Target: E3 ubiquitin-protein ligase siah-1-like, from Coccinella septempunctata (the sequence may be one domain of it).

Target sequence: MIADEENIDDNVAQTIMKSIRNAMKCCCCGKTMELPIWTCLSGHNICSKCTRSNEVCPQCFGNTKERLRNFELEKIYNICIGKSPTFFEEE

Starting binder sequence: MKPIKRLKKKLDKIRFSVNTDLLKKMLDALEKKGADIYFNVLKEENGFENEEDFEKFLEKKEKDFKKASKKEKVLLTQKMLGYFAKFLEKVFNQ

Predicted complex (target, then binder):
């Protein structure tokens, strides 16, 4: 069992999963990003659709054409989907 | 101080993005449980055999972050996320 009534491990596990889901949200549209995942030069994650429709990152105003693909966050995405296909369908 | 607490403490000084926040939350969780698995991931990926090697690793990461440009900080953060990807892979595939 992952948790009991006062298990800090379960609360922390939920915090990790929530943090992963939050990191996977596009900083422009707020939706869970489909792969590929882009990151601006200030570190904000942006989906491909929003990199095409927005000239600047809304968080830092950097040029969205100056971006890096976040391959490691994509790996985390795929691991989560492999565990549970509905991992990112939570509210 | 345990190695995971030291890494978390160094990351607390670096506020950069939601990816940094994810790293901090994962390290906080690992202080409670899973630290041995994550530490073994770090050992395997970096070739440490002892805590002295780990201390040198932490010192180098702190130095690299302090000297890094904005772009380089993003890439370093992504590399740190890679260790968590390996950790999750081990945990989910058990």
């Amino acid at each position: 069992m992952i948790a009991d009534e006062e298990n800090i491990d379960d609360n922390v596990a939920q915090t990790i999963m929530k943090s992963i889901r939050n990191a996977m949200k596009c900083c422009c549209c707020g939706k869970t990003m489909e792969l590929p995942i882009w990151t601006c030069l200030s570190g904000h994650n942006i989906c491909s659709k929003c990199t095409r429709s927005n000239e600047v990152c809304p968080q830092c105003f950097g040029n969205t054409k100056e971006r890096l693909r976040n391959f490691e966050l994509e790996k985390i995405y795929n691991i989560c989907i492999g565990k549970s296909p509905t991992f990112f369908e939570e509210e | 101080m345990k190695p995971i607490k030291r890494l978390k403490k160094k990351l607390d000084k670096i506020r950069f993005s939601v990816n940094t926040d994810l790293l901090k939350k994962m390290l906080d969780a690992l202080e409670k449980k899973g630290a041995d698995i994550y530490f073994n991931v770090l050992k395997e990926e970096n070739g440490f055999e002892n805590e002295e090697d780990f201390e040198k690793f932490l010192e180098k990461k702190e130095k690299d972050f302090k000297k890094a440009s904005k772009k380089e900080k993003v890439l370093l953060t992504q590399k740190m996320l890679g260790y968590f990807a390996k950790f999750l892979e081990k945990v989910f595939n058990q």

Every structure and outcome below is estimated by computation from predicted interfaces; none has been measured.

## Round 1

Q: The starting binder is the first working design. Lys25 sits in its second helix and Ala85 in its fifth. What do p.Lys25Ile and p.Ala85Ile do together?

A: The predicted effect is negative. Lys25 lies against the target's Ser19, and Ile25 hardly reaches it. Ile85 does gain contact with the target's Glu72, Lys75 and Ile76, which Ala85 only grazes. Elsewhere, binder Asn19 trades its hydrogen bond with the target's Asn45 for one with Asn70, and Ala29 loses Ile16. One possible reason is that the bulkier Ile85 disturbs the fit nearby, but the pair cannot be separated. The working design stays as it was.

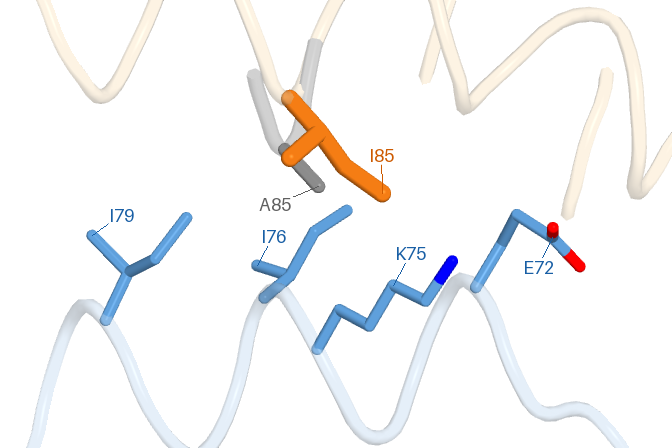
Close-up of p.Ala85Ile, with the old side chain in gray, the new one in orange and the target's Glu72, Lys75, Ile76 and Ile79 in blue. Throughout, dashed lines are the polar contacts of just the one model drawn; the discussion ignores those that don't recur across predictions.

## Round 2

Q: Two larger aromatic side chains go in: p.Ala29Trp in the second helix and p.Gln78Tyr in the fifth. Does the added surface help?

A: No, this design comes out far behind in the prediction. Both newcomers gain contact: Trp29 touches the target's Val12 as well as Ile16, and Tyr78 adds Thr39 to Asn70. The neighbors pay for it. Binder Leu22 leaves Ala23, and Lys70 loses its hydrogen bond to Ser42. Sheer size is a likely culprit, though which mutation matters more is unknown. The working design is unchanged.

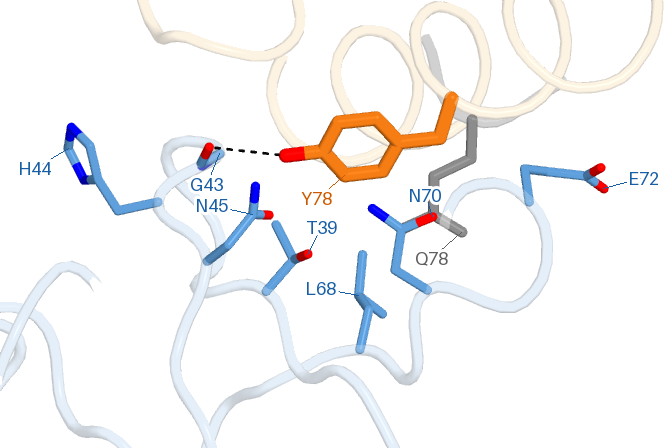
Close-up of p.Gln78Tyr beside the target's Thr39, Gly43, His44, Asn45, Leu68, Asn70 and Glu72.

## Round 3

Q: Next come p.Asn19Thr, in the second helix, and p.Leu81His, in the fifth. How does the working design take them?

A: With hardly any predicted change. Asn19 gives up its hydrogen bond to the target's Asn45, and Thr19 rests on Gly43 instead. Leu81 sits firmly against Ile76, whereas His81 only skims Asn70, Glu72, Leu73 and Ile76. Binder Lys33 finds a new hydrogen bond to the backbone of the target's Asn7, which may offset some of the loss. The design is not carried forward.

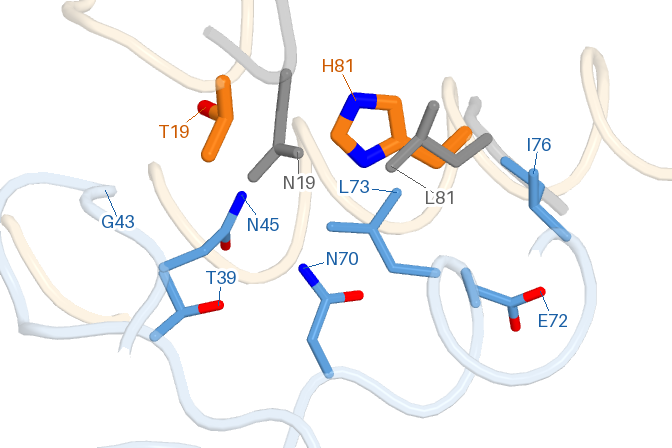
Close-up of p.Asn19Thr and p.Leu81His with the target's Thr39, Gly43, Asn45, Asn70, Glu72, Leu73 and Ile76.

## Round 4

Q: Leu75 and Leu81 both belong to the fifth helix, facing the target's Leu68 and Ile76 respectively. What follows from trimming them with p.Leu75Gly and p.Leu81Ala?

A: A large negative predicted effect. The model no longer places the binder with any confidence, so there are no new contacts to read. Both mutations remove greasy bulk, and glycine also tends to loosen a helix; either could be responsible. The working design keeps both leucines.

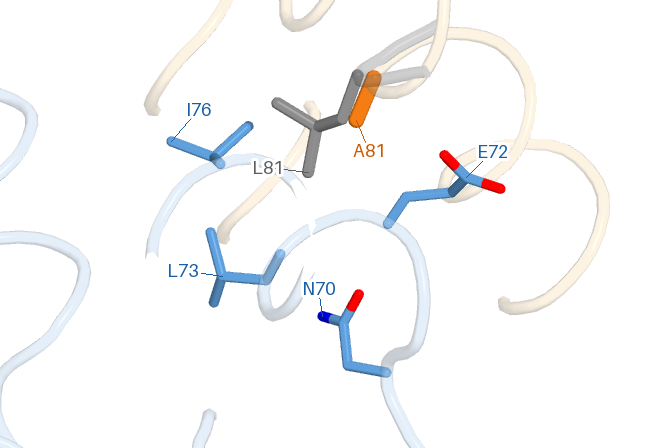
Close-up of p.Leu81Ala near the target's Asn70, Glu72, Leu73 and Ile76.

## Round 5

Q: p.Ala85Ile returns, this time with p.Lys25Tyr. Does an aromatic ring at position 25 fare differently from the isoleucine of round 1?

A: It does not: the design again comes out behind in the prediction. Tyr25 has little more than a glancing contact with the target's Ser19, while Ile85 makes the same new contacts with Glu72, Lys75 and Ile76. The side effects repeat too, including binder Glu31 drawing near the target's Asp9, where two negative charges should repel. Since p.Ala85Ile is common to both rounds, it is a suspect, not a proven cause. The working design stands.

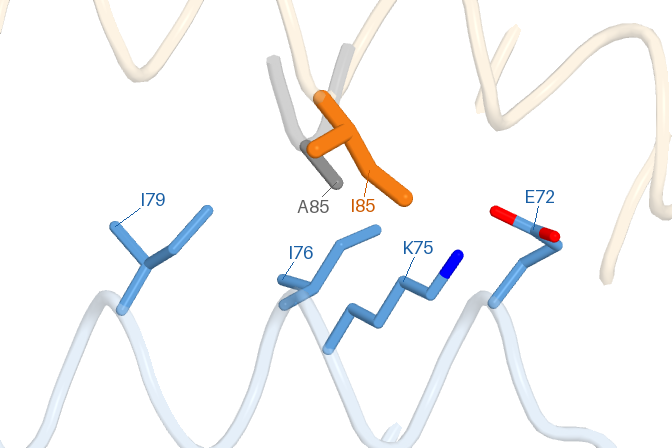
Close-up of p.Ala85Ile, from the design that also carries p.Lys25Tyr, with the target's Glu72, Lys75, Ile76 and Ile79.

## Round 6

Q: Within the second helix, p.Val18Ala shortens one side chain and p.Lys25Glu reverses a charge. What is the combined effect?

A: The prediction is essentially level. Val18 leans on the target's Ala23; Ala18 loses that and only grazes Gly43. Glu25 stays against Ser19 and adds a hydrogen bond to it. The new polar contact may compensate for the smaller residue at 18, but the two effects are not isolated. Nothing is carried forward.

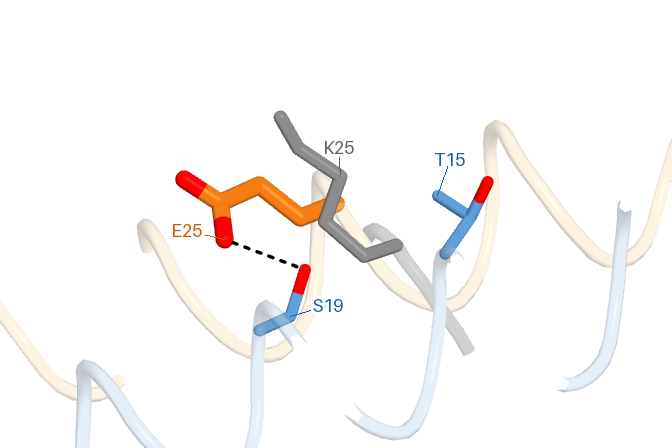
Close-up of p.Lys25Glu facing the target's Thr15 and Ser19.

## Round 7

Q: In the fifth helix, p.Lys70Glu swaps a positive charge for a negative one, and p.Leu81Phe brings in a ring. Is the result better or worse?

A: Worse, by a plain margin in the prediction. Lys70 hydrogen-bonds to the target's Ser42, but Glu70 loses that bond and merely brushes Leu41. Phe81 still rests on Ile76, as Leu81 does. The lost polar contact is the clearest change, though the ring may also fit less well. The working design keeps Lys70 and Leu81.

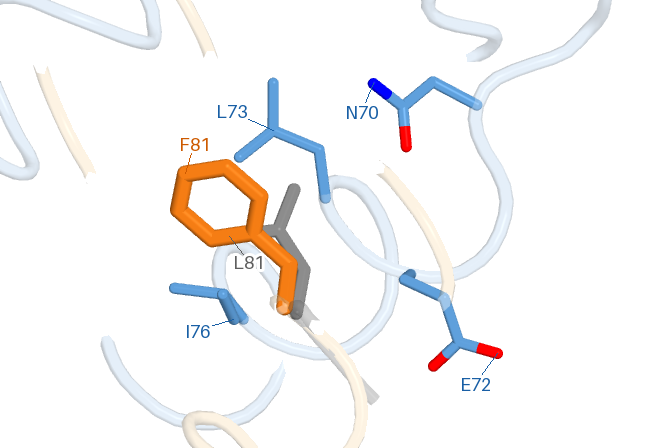
Close-up of p.Leu81Phe with the target's Asn70, Glu72, Leu73 and Ile76.

## Round 8

Q: Can the fifth helix take more hydrophobic bulk, through p.Ala85Met and p.Leu88Phe?

A: The predicted effect is strongly negative. Met85 settles against the target's Lys75, Ile76 and Ile79. Phe88 moves from Ile76 to Ile20, Ile79 and Cys80. Yet binder Ala29 loses Ile16, Lys33 loses Asp9, and Lys70 loses its hydrogen bond to Ser42. The extra bulk may push the helix out of its best fit, even while touching more of the target locally. The working design does not change.

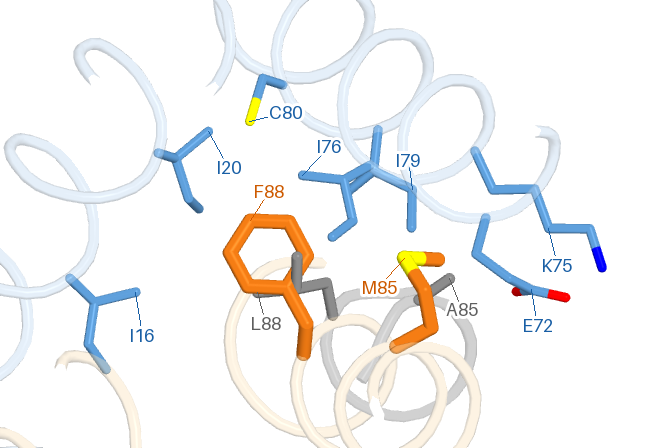
Close-up of p.Leu88Phe and p.Ala85Met around the target's Ile16, Ile20, Glu72, Lys75, Ile76, Ile79 and Cys80.

## Round 9

Q: p.Lys25Asp puts a short acid in the second helix, while p.Lys32Arg keeps a positive charge in the third. Where does this pair land?

A: About level with the working design. Asp25 hydrogen-bonds to the target's Ser19 and stays in contact with it, much as Glu25 does in round 6. Arg32 only skims Asp9 and Val12, whereas Lys32 sits squarely on Val12. A gain at one site may be cancelling a loss at the other. Neither mutation is kept.

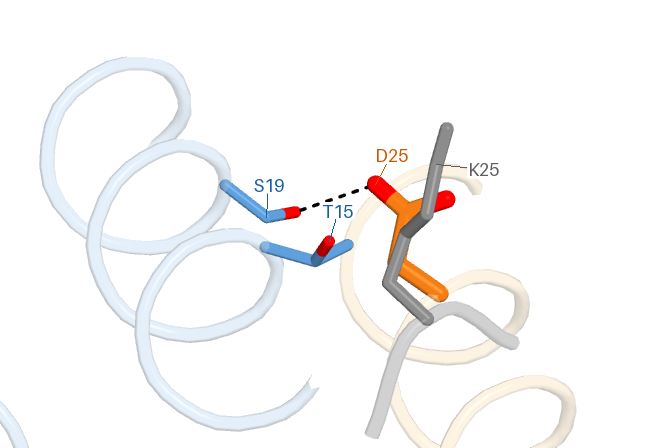
Close-up of p.Lys25Asp with the target's Thr15 and Ser19.

## Round 10

Q: Leu22 reaches the target's Ser19, Ile20 and Ala23 from the second helix. What if p.Leu22Ala shrinks it while p.Lys25Pro changes the same helix?

A: The prediction shows no real difference. Ala22 is left with faint contacts to Ala23 and Asn45, but Pro25 covers Ser19, Ile20 and Ala23. Binder Asn19 also shifts, forming a backbone-to-backbone hydrogen bond with Ser42. Pro25 seems to take over the hydrophobic surface that Leu22 gives up, so this does not show that Leu22 is dispensable. The working design remains in place.

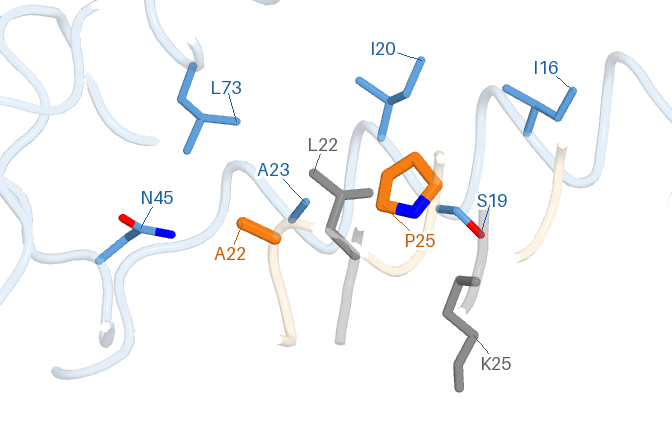
Close-up of p.Leu22Ala and p.Lys25Pro, the old binder laid onto the new pose, with the target's Ile16, Ser19, Ile20, Ala23, Asn45 and Leu73.

## Round 11

Q: Position 29 receives a different ring, p.Ala29Tyr, alongside p.Leu88Glu in the fifth helix. How do they fare?

A: Far behind in the prediction. Tyr29 touches the target's Val12 and Ile16, just as Trp29 does in round 2. Glu88 gives up Leu88's contact with Ile76 and hardly meets Ile16 or Ile20. A charged side chain suits such a greasy surface poorly, and a large ring at 29 may add to the trouble; the round cannot divide the blame. Both mutations are dropped.

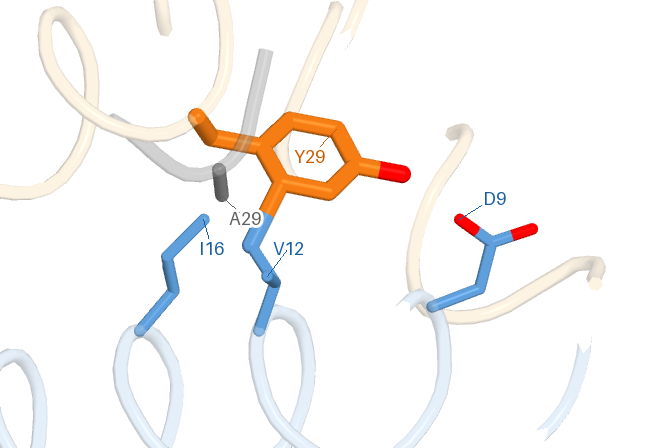
Close-up of p.Ala29Tyr beside the target's Asp9, Val12 and Ile16.

## Round 12

Q: One turn apart in the fifth helix, p.Val74His adds polarity and p.Gln78Trp adds a broad ring. Do they improve the fit?

A: They do not; the predicted effect is negative. His74 hydrogen-bonds to the backbone of the target's Leu41 but leaves Thr39. Trp78 spreads over Thr39, Leu68, Arg69, Asn70 and Glu72. Meanwhile, binder Lys71 loses Leu41 and Leu75 loses Leu68. Trp78 is perhaps too large to fit without displacing these neighbors. The working design retains Val74 and Gln78.

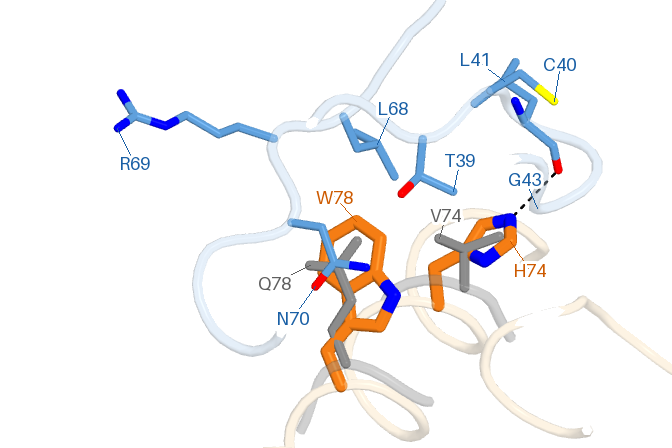
Close-up of p.Val74His and p.Gln78Trp with the target's Thr39, Cys40, Leu41, Gly43, Leu68, Arg69 and Asn70.

## Round 13

Q: p.Leu81Phe appears again, now with p.Phe92Arg near the end of the fifth helix. What does the exchange of ring for charge bring?

A: A plain loss in the prediction. Phe92 covers the target's Ile79, Cys80 and Lys83. Arg92 keeps only Lys83, with a hydrogen bond from the binder's backbone. Phe81 touches Glu72 and Ile76. Placing positive Arg92 by positive Lys83 is likely unfavorable, but p.Leu81Phe may contribute as well. The working design is retained.

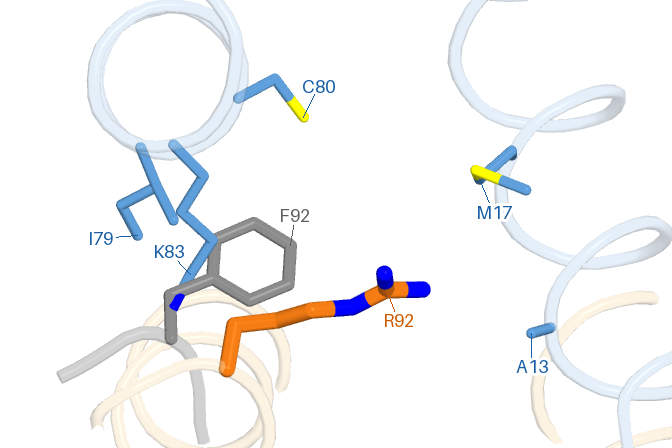
Close-up of p.Phe92Arg near the target's Ala13, Met17, Ile79, Cys80 and Lys83.

## Round 14

Q: p.Val18Thr makes position 18 polar, and p.Ala35Gly alters a third-helix residue with no steady target contact. Does either register?

A: Not visibly: the design is predicted to perform about the same. Thr18 hovers near the target's Ala23, Gly43, His44 and Asn45 without settling on any of them, while Gly35 still makes no steady contact. A short polar side chain may simply not reach far enough here. The pair is set aside.

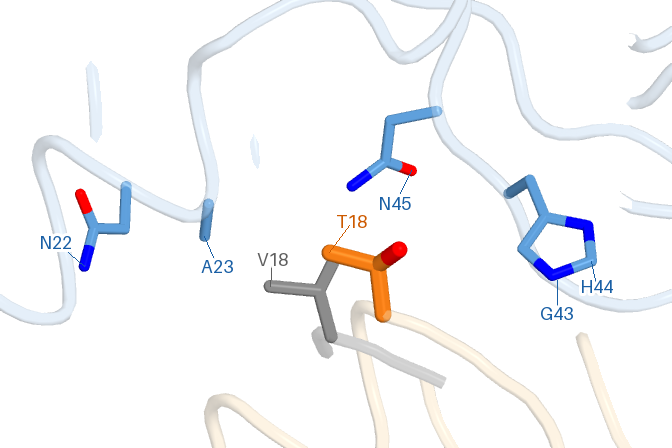
Close-up of p.Val18Thr with the target's Asn22, Ala23, Gly43, His44 and Asn45.

## Round 15

Q: p.Ala35Gly is tried once more, now with p.Asn19Asp in the second helix. What does the acid do at position 19?

A: This design comes out ahead in the prediction. Asn19 hydrogen-bonds to the target's Asn45; Asp19 bonds to both Asn45 and Asn70. Binder Leu81 also reaches Leu73, and Leu30 reaches Ile16. The second polar partner is a plausible reason for the gain, since Gly35 touches nothing steadily, but p.Ala35Gly is not tested alone. Both mutations enter the working design.

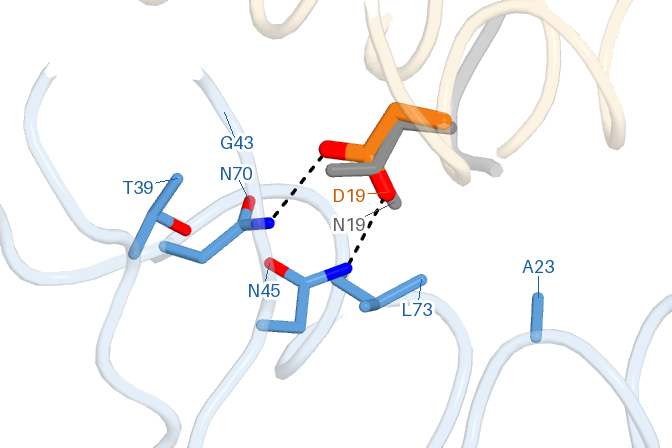
Close-up of p.Asn19Asp with the target's Ala23, Thr39, Gly43, Asn45, Asn70 and Leu73.

## Round 16

Q: On top of Asp19 and Gly35, the next pair is p.Val18Glu, beside Asp19, and p.Asp36Gln, in the third helix. Is a second acid welcome?

A: Yes, the predicted effect is positive. Val18 rests on the target's Ala23. Glu18 instead lies against His44, its side chain hydrogen-bonds to the backbone of Asn45, and its backbone bonds with that of Gly43. Some contacts go, such as binder Phe16 with Ser42. The longer polar side chain probably suits this polar loop, while Gln36 has no steady contact to explain any share. Both mutations are carried forward.

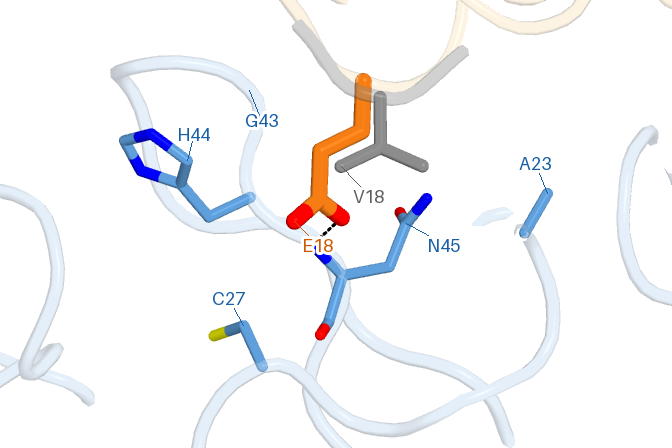
Close-up of p.Val18Glu beside the target's Ala23, Cys27, Gly43, His44 and Asn45.

## Round 17

Q: In this updated design, Met26 touches the target's Ile16 and Ile20. What happens with p.Met26Ile in the second helix and p.Glu55Asp in the fourth?

A: Almost nothing, by the prediction. Ile26 has no steady contact, but binder Phe84 moves onto Ile16 and Ile20, and Leu30 onto Ile16. These neighbors may cover for the lost methionine. Position 55 stays clear of the target before and after. The working design keeps Met26 and Glu55.

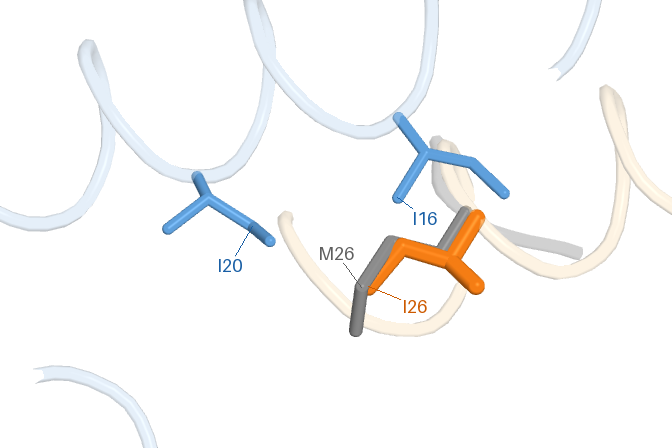
Close-up of p.Met26Ile with the target's Ile16 and Ile20.

## Round 18

Q: Leu81 now meets the target's Leu73 and Ile76, and Lys90 forms a salt bridge with Glu6. How do p.Leu81Tyr and p.Lys90Asn change the fifth helix?

A: The design falls far behind in the prediction. Tyr81 holds Leu73 and Ile76 and adds Glu72, but Asn90 loses the salt bridge and all steady contact. Glu18 also loses its hydrogen bonds to Gly43 and Asn45, and Asp19 its bond to Asn70. Losing an attraction between opposite charges is one likely reason; the larger ring at 81 may be another. Neither mutation is kept.

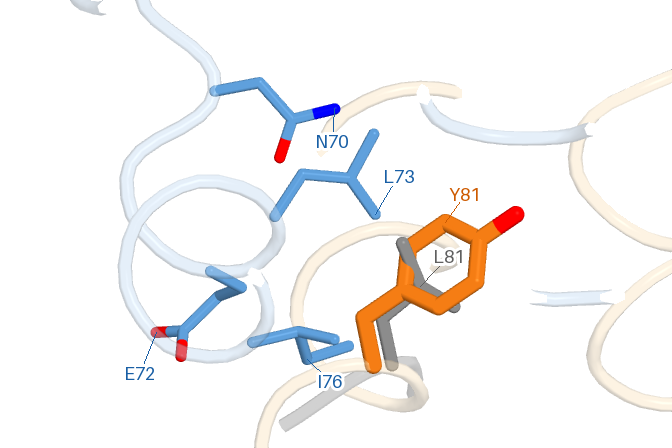
Close-up of p.Leu81Tyr with the target's Asn70, Glu72, Leu73 and Ile76.

The best design overall is therefore the one from round 16, carrying p.Val18Glu, p.Asn19Asp, p.Ala35Gly and p.Asp36Gln.

Best binder sequence: MKPIKRLKKKLDKIRFSEDTDLLKKMLDALEKKGGQIYFNVLKEENGFENEEDFEKFLEKKEKDFKKASKKEKVLLTQKMLGYFAKFLEKVFNQ

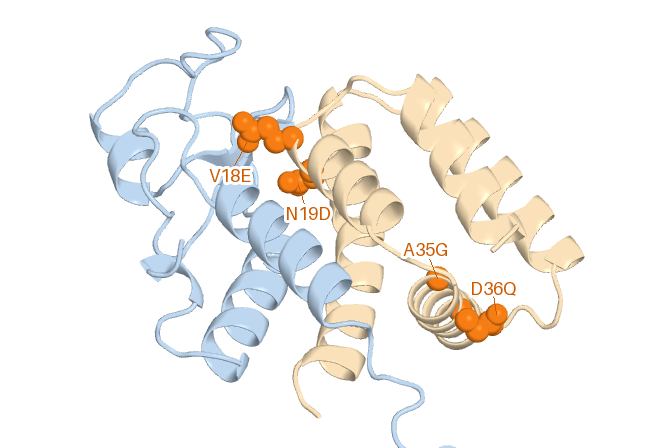
The whole complex, target in pale blue and binder in pale orange, with the side chains that differ from the starting binder as orange spheres.

## What this target wants from a binder

The predictions favor acids at the start of the second helix. Glu18 and Asp19 meet the polar stretch formed by the target's Gly43, His44, Asn45 and Asn70. Alanine or threonine at 18, and threonine at 19, bring no predicted gain, though always alongside another mutation.

Along the fifth helix, the target's Leu68, Leu73, Ile76 and Ile79 call for hydrophobic side chains that fit: Leu75, Leu81, Leu88 and Phe92. Phenylalanine and tyrosine at 81 appear only in losing pairs, while histidine there comes out level. At 88, both phenylalanine and glutamate belong to pairs that fare much worse.

Bulk needs caution. Large rings at 29 and 78, and isoleucine or methionine at 85, touch more of the target yet appear only in designs predicted to be worse. Small Ala29 and Ala85 and flexible Gln78 are the safer choices.

Charge should match its surroundings. Lys90 pairs with the target's Glu6, and Lys70 is a sensible choice near Ser42 in the starting design, though neither is tested alone. Position 25 is more forgiving: glutamate, aspartate and proline all sit in pairs that come out level. Throughout, the predictions favor keeping the whole fit intact over adding contact at one spot.